# Designing a minibinder against a sigma-70 family factor

A tryptophan, next to a tyrosine, marks one end of a mostly helical binding site on an RNA polymerase sigma factor of the sigma-70 family, from Eubacteriales. Our binder has 66 residues and meets this site with two helices. All structures here are computer models, and every effect on binding is predicted from them, not measured.

Target: MYEDYEDYIAHYSKDLTRLCISLCGNVSDADDLFQETWYKAIKNFSKYKKDRPFDKWLFAICVNTYKDNLRLSYNKKRYLFRTEEEEKAFLNSVTYGEHEQAEEYLQLHRAIATLSKKLRITLTLFYFKDYTVKEISEILNIPEGTVKSRLNTARRIIKRRLENEK

Starting binder: MSLAKRISALYYAFLFMFLYRILYADDADDPEAREEYRKAREEADAFLDEVDEYFKKRARRRFRRR

The two are predicted to dock like this:
């Protein structure tokens, strides 16, 4: 069975790009995740069940690929920044043009980075990608109640850290 | 213009959208916060298009063959 993968890439690439940036927070890692996700999707296309939405299948591959990358990068992977120099450079780039809220945004980055991988991925899908609880449940293959519980826990941890950082 | 700078602006816009949804949810009728969210969303979408064209172009060349 012959498939034209160029049309799939053209149709779904923007949503995947948003997911990769949201998970990785930097261009290099997001580009690598994007390319690897498509490689795996094409390689395993015969396993795609056409009664399932393609975007949900693709995004599940993306999230699982991201998780695997975190495991392989044993104890070195930070949510957004690999070094304090990258963090400082990002902070400088955010504050240059328009806002004097750079420290608050940095504190938010740090708070998100302290979440467990499960909490951070769930939070990212909900707030940075604007997925519904139902969509997240389908992408992660977990109950909606678990999605809601993770979101509540993540929000509580972040708010507590932001309050303590004042 | 540097792609890294554009990604930083996109990430900044996402952080503000996140801040709006978590911290301003109890004050959802603040029109200034709503406008800041709308502007950040529009800026993020514009940078997303540019980043997507870059990622997509590389993927299409890589997986187009045969």
């Amino acid at each position: 069975m012959y498939e034209d993968y160029e049309d799939y890439i053209a149709h779904y690439s923007k949503d995947l790009t948003r997911l990769c940036i949201s998970l990785c927070g930097n261009v290099s890692d997001a580009d690598d995740l994007f390319q690897e996700t498509w490689y795996k999707a094409i390689k395993n296309f015969s396993k795609y069940k056409k009664d399932r939405p393609f975007d949900k299948w693709l995004f599940a591959i993306c999230v699982n690929t991201y998780k695997d990358n975190l495991r392989l990068s044993y104890n070195k992977k930070r949510y957004l920044f690999r070094t304090e120099e990258e963090e400082k450079a990002f902070l400088n780039s955010v504050t240059y043009g328009e806002h004097e809220q750079a420290e608050e945004y940095l504190q938010l980055h740090r708070a998100i980075a302290t979440l467990s991988k499960k909490l951070r991925i769930t939070l990212t899908l909900f707030y940075f990608k604007d997925y519904t609880v139902k969509e997240i449940s389908e992408i992660l293959n977990i109950p909606e109640g678990t999605v809601k519980s993770r979101l509540n826990t993540a929000r509580r941890i972040i708010k507590r850290r932001l309050e303590n950082e004042k | 213009m540097s792609l890294a700078k554009r990604i930083s602006a996109l990430y900044y816009a996402f952080l503000f959208m996140f801040l709006y949804r978590i911290l301003y949810a109890d004050d959802a009728d603040d029109p200034e916060a709503r406008e800041e969210y709308r502007k950040a969303r529009e800026e993020a979408d514009a940078f997303l298009d540019e980043v997507d064209e870059y990622f997509k172009k590389r993927a299409r060349r890589r997986f187009r063959r045969r």

Each design makes swaps in the parent sequence, meaning the best binder so far, and is compared with it.

## L48F + V51Y + R58M

On binder helix 2, L48 rests against target K14, T17 and R18, V51 touches target T17 and I21, and R58 forms a salt bridge with target D31. How does a design with two new rings and a methionine compare?

Result: It probably falls far short of the parent sequence. The model cannot place it reliably, so its contacts are unknown. Crowding near target T17 and removal of the salt bridge are both plausible causes.

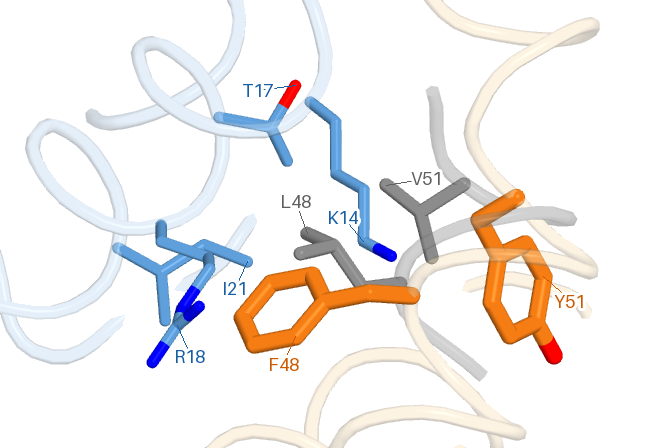
L48F and V51Y near target K14, T17, R18 and I21, with old side chains gray, new ones orange and target residues blue. Dashes in these pictures mark polar contacts in a single prediction; the text counts only contacts that most of the models share.

## D45W + F55H + A59E

Also on helix 2, binder D45 pairs with target R18, F55 lies against target T17, A30, D31 and F34, and A59 touches target I9 and F34. Do these swaps enhance affinity, reduce it or leave it alone?

Result: They are predicted to reduce it sharply, and again no trustworthy binding mode emerges. Putting polar groups against target F34 may be costly, though the change at binder 45 could matter too.

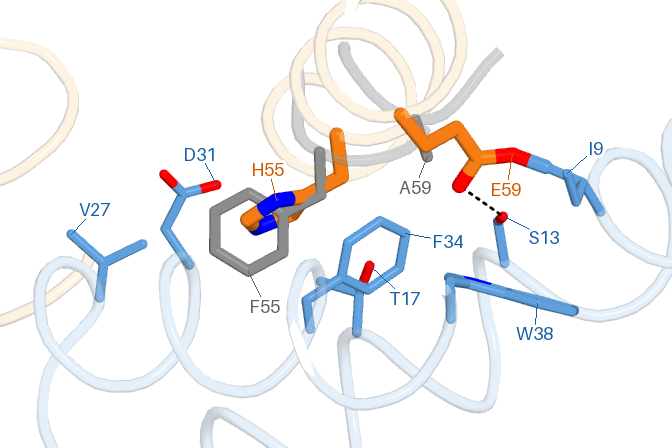
F55H and A59E near target I9, T17, D31 and F34.

## F63L

Near the end of helix 2, binder F63 touches target I9, W38, Y39 and I42. Does leucine hold the target more tightly?

Result: Seemingly not; the predicted grip stays similar, and the parent sequence stands. L63 keeps only target I42, while binder K56 picks up target I9. The contacts with the target's tryptophan and tyrosine appear dispensable.

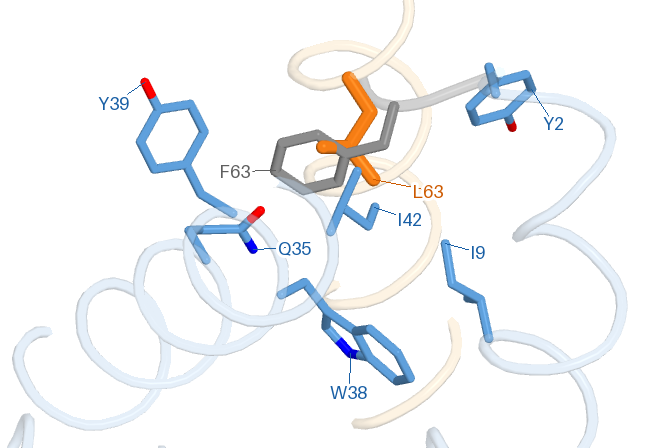
F63L near target I9, W38, Y39 and I42.

## Y12F

On helix 1, binder Y12 sits against target V94 and Y105. Is removing its hydroxyl a gain-of-affinity swap?

Result: Yes, predicted affinity improves, and Y12F enters the parent sequence. F12 keeps both neighbors and adds target F90. This largely nonpolar patch probably suits a plain ring, since a hydroxyl is costly to bury without a hydrogen-bond partner.

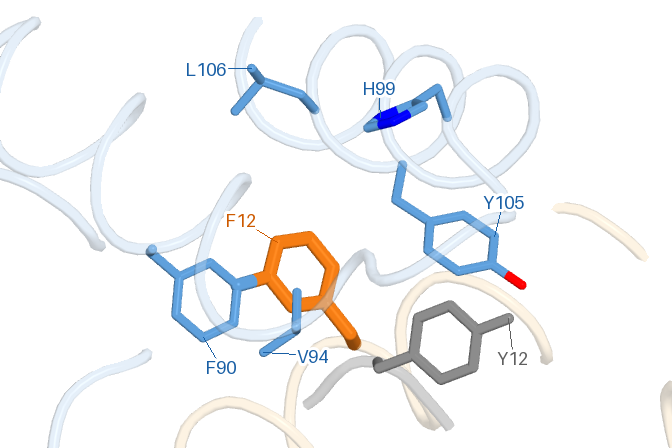
Y12F near target F90, V94 and Y105.

## I7V

Binder I7, early in helix 1, touches target I21, N26 and V27. How does the design fare with valine, one carbon smaller?

Result: It probably outperforms the parent sequence, so I7V is carried forward. V7 has the same neighbors, which leaves the gain without a clear explanation. Helix 2 may settle differently: binder D45 now pairs with target K14, and binder F55 trades target I21 for V27.

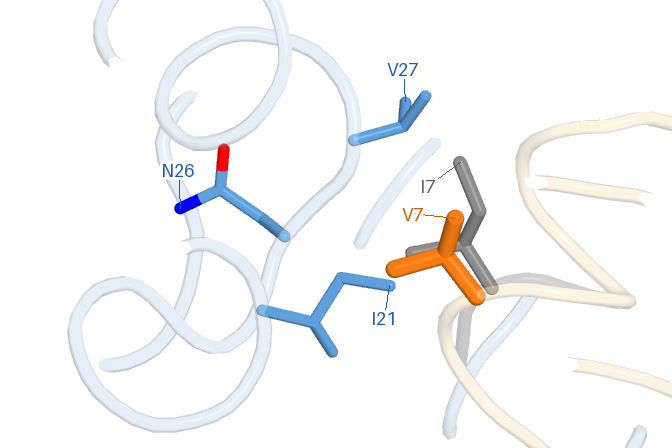
I7V near target I21, N26 and V27.

## F18V

Binder F18, on helix 1, occupies a hydrophobic pocket formed by target L108, I112, L123, Y127, F128 and I158. Is valine here enhancing, reducing or neutral?

Result: Neutral, by prediction, so F18 stays. V18 still reaches target L108, Y127 and F128, and binder I22 takes up target I158. Filling the whole pocket seems unnecessary, perhaps because neighboring side chains compensate.

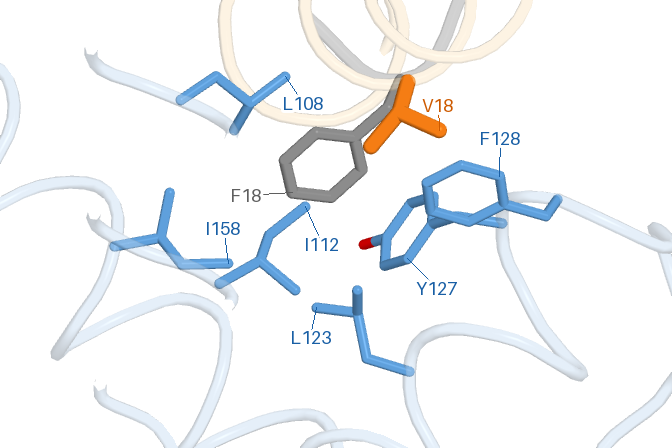
F18V near target L108, I112, L123, Y127, F128 and I158.

## D45I

In the parent sequence, binder D45 forms a salt bridge with target K14. Does isoleucine give a tighter hold?

Result: Seemingly not; the modelled grip loosens. I45 finds no lasting partner. This stretch of the target carries positive charge, and a hydrocarbon side chain probably cannot replace the attraction an acid provides.

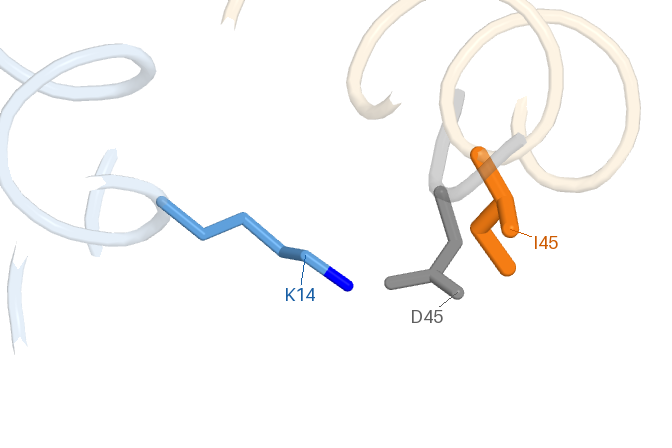
D45I near target K14.

## L15A

Midway along helix 1, binder L15 nestles among target F90, Y105, L108, H109 and F128. Does trimming it to alanine gain affinity?

Result: No, predicted affinity drops steeply. A15 reaches only target F128, the binder shifts position, and binder Y11 and F12 lose contacts too. The leucine likely anchors the helix by filling space that a methyl group cannot.

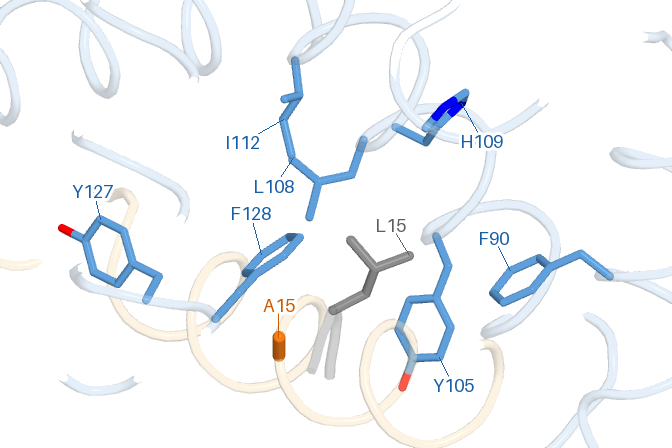
L15A near target F90, Y105, L108, H109 and F128.

## Y11M + D52I + R60H

Binder Y11, on helix 1, touches target G25 and F128 and hydrogen-bonds to target H109. On helix 2, D52 hydrogen-bonds to target S13, T17 and the K14 backbone, while R60 only grazes target E6, I9 and A10. How does this combination measure up?

Result: It probably does far worse than the parent sequence. M11 lies against target I21, G25 and N26, away from H109. I52 touches target S13 and K14 without hydrogen bonds, and H60 meets target E6. Losing the tyrosine's hold is a reasonable suspect, but these swaps cannot be judged separately.

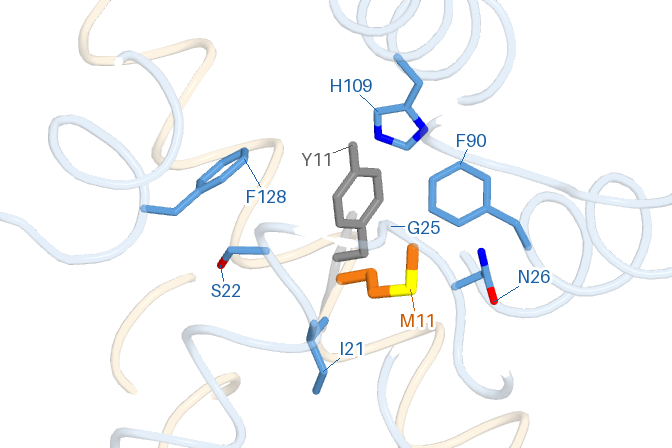
Y11M near target I21, G25, N26, H109 and F128.

## S8D

Binder S8, on helix 1, touches target F90. Does an aspartate raise affinity, lower it or make no difference?

Result: The prediction is neutral, and the swap is not kept. D8 leaves target F90 and just brushes G25, forming no salt bridge. The serine's contact was probably worth little.

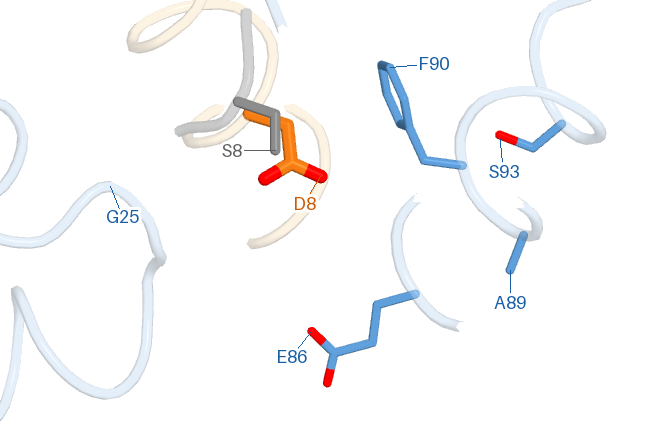
S8D near target G25 and F90.

## F18Y + R58E + F63P

Binder F18 fills the pocket around target L108 and F128, R58 pairs with target D31, and F63 lies against target W38, Y39 and I42. Does this design grip more firmly?

Result: Seemingly not; its predicted grip is much looser. Y18 retains only target Y127, E58 hardly reaches target D31 and Q35, and P63 makes no stable contact. Each swap has a possible cost: a hydroxyl at a nonpolar pocket, an acid facing an acid, and a proline in a helix.

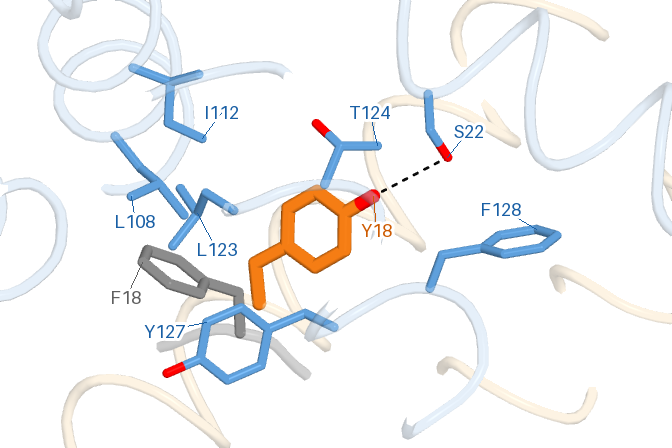
F18Y near target L108, I112, L123, Y127 and F128.

## R21K + L48I + R62I

Binder R21, on helix 1, pairs with target D130 and hydrogen-bonds to the backbone of target F126 and Y127. On helix 2, L48 touches target K14, T17 and R18, and R62 skims target Q35. Do these swaps add affinity?

Result: No, computed affinity falls. K21 keeps the salt bridge but loses the bond to target F126, I48 loses target T17, and I62 settles against target Q35. Binder D45 also parts from target K14. Several small losses may be adding up.

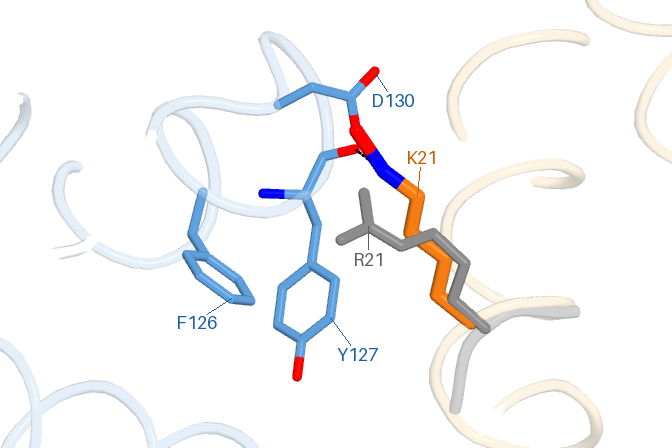
R21K near target F126, Y127 and D130.

## F18L + D45M + F55Y

Binder F18 sits in its hydrophobic pocket, D45 pairs with target K14, and F55 spans target T17, V27, A30, D31 and F34. Where does this design stand against the parent sequence?

Result: Probably far below it. L18 has no consistent contact, and M45 touches target R18 with no charge to offer. Y55 hydrogen-bonds to the backbone of target V27 but loses A30. Since D45I alone was unfavorable, removing the acid may explain part of the drop.

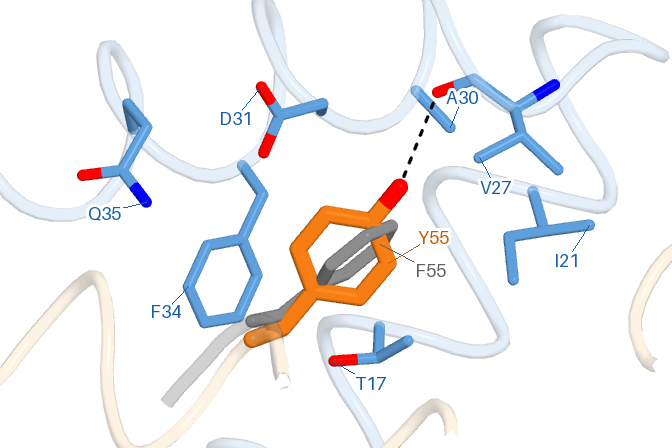
F55Y near target T17, V27, A30, D31 and F34.

## L48Q

Binder L48 lies against target K14, T17 and R18, all polar residues. Is glutamine enhancing, reducing or neutral here?

Result: It is predicted to reduce affinity. Q48 hydrogen-bonds to target R18 and the K14 backbone, but it loses target T17, and binder D45 loses its salt bridge. Lysine and arginine have long hydrocarbon stems, and leucine's fit against them may be worth more than the new bonds.

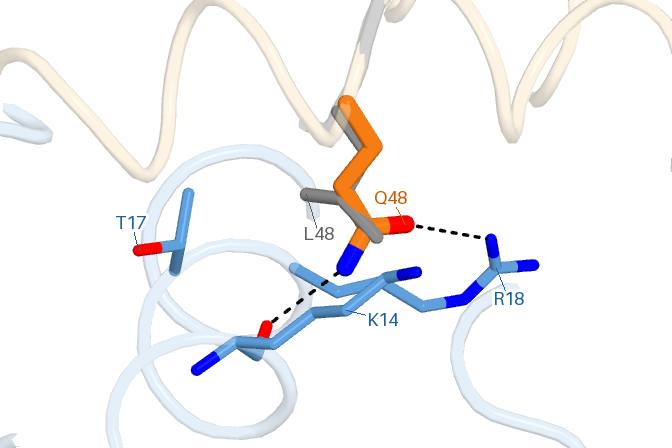
L48Q near target K14, T17 and R18.

## S8V + A13I + D52A

On helix 1, binder S8 touches target F90, while A13 has no regular partner. On helix 2, D52 hydrogen-bonds to target S13, K14 and T17. Do nonpolar replacements tighten the hold?

Result: Seemingly yes; predicted binding improves, and all three join the parent sequence. V8 touches target F81 as well as F90, I13 stays off the interface, and A52 rests against target K14 and T17. The extra nonpolar contact may help, and the aspartate's bonds may barely have repaid the cost of shedding water. No swap can be credited alone.

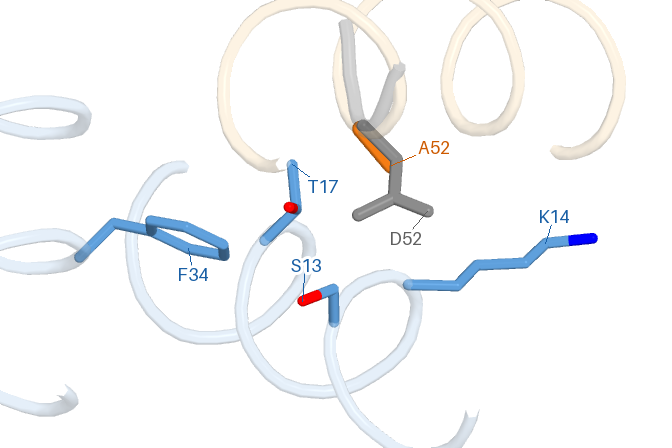
D52A near target S13, K14 and T17.

## V8A + A44Y + K56I

Binder V8 touches target F81 and F90. On helix 2, A44 makes no lasting contact, and K56 lies along target I9 and S13. Is this a gain-of-affinity combination?

Result: No, modelled affinity falls a long way. A8 loses both phenylalanines, Y44 reaches target R18, and I56 keeps only target S13. Lost packing may contribute, but serine and aspartate at binder 8 were both tolerated, so that position is unlikely to be the whole explanation.

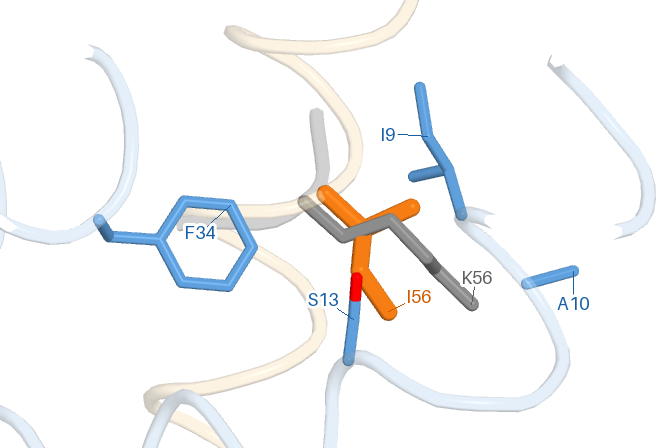
K56I near target I9 and S13.

## What this target wants from a binder

The best design carries I7V + S8V + Y12F + A13I + D52A. It is predicted to bind far better than the start, with a confidently modelled interface.

Final binder: MSLAKRVVALYFIFLFMFLYRILYADDADDPEAREEYRKAREEADAFLDEVAEYFKKRARRRFRRR

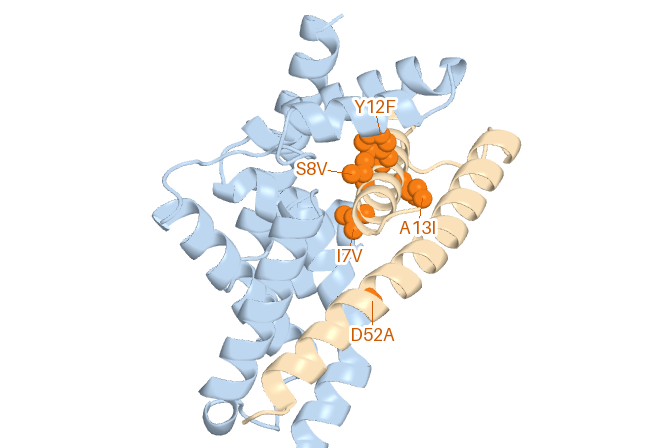
The final complex, with the target pale blue, the binder pale orange and side chains that differ from the start as orange spheres.

On binder helix 1, the predictions favor a nonpolar face: leucine at 15 against target Y105, L108, H109 and F128, phenylalanine over tyrosine at 12, and valine over isoleucine at 7. Position 18 accepts valine as well as phenylalanine. Valine at 8 fits beside target F81 and F90, though it was tested only alongside other swaps.

On binder helix 2, they favor an acid at 45 for target K14, with leucine nearby at 48. Position 52 can do without hydrogen bonds, and 63 does not need a ring.

The best design also keeps binder Y11 bonded to target H109, R21 and R58 paired with target D130 and D31, and V51 and F55 against target T17. These were only changed in unfavorable combinations, so their individual worth is uncertain.

The predictions argue against shrinking binder 15 to alanine, removing the charge at 45, or trading the leucine at 48 for a polar side chain, even one that adds hydrogen bonds.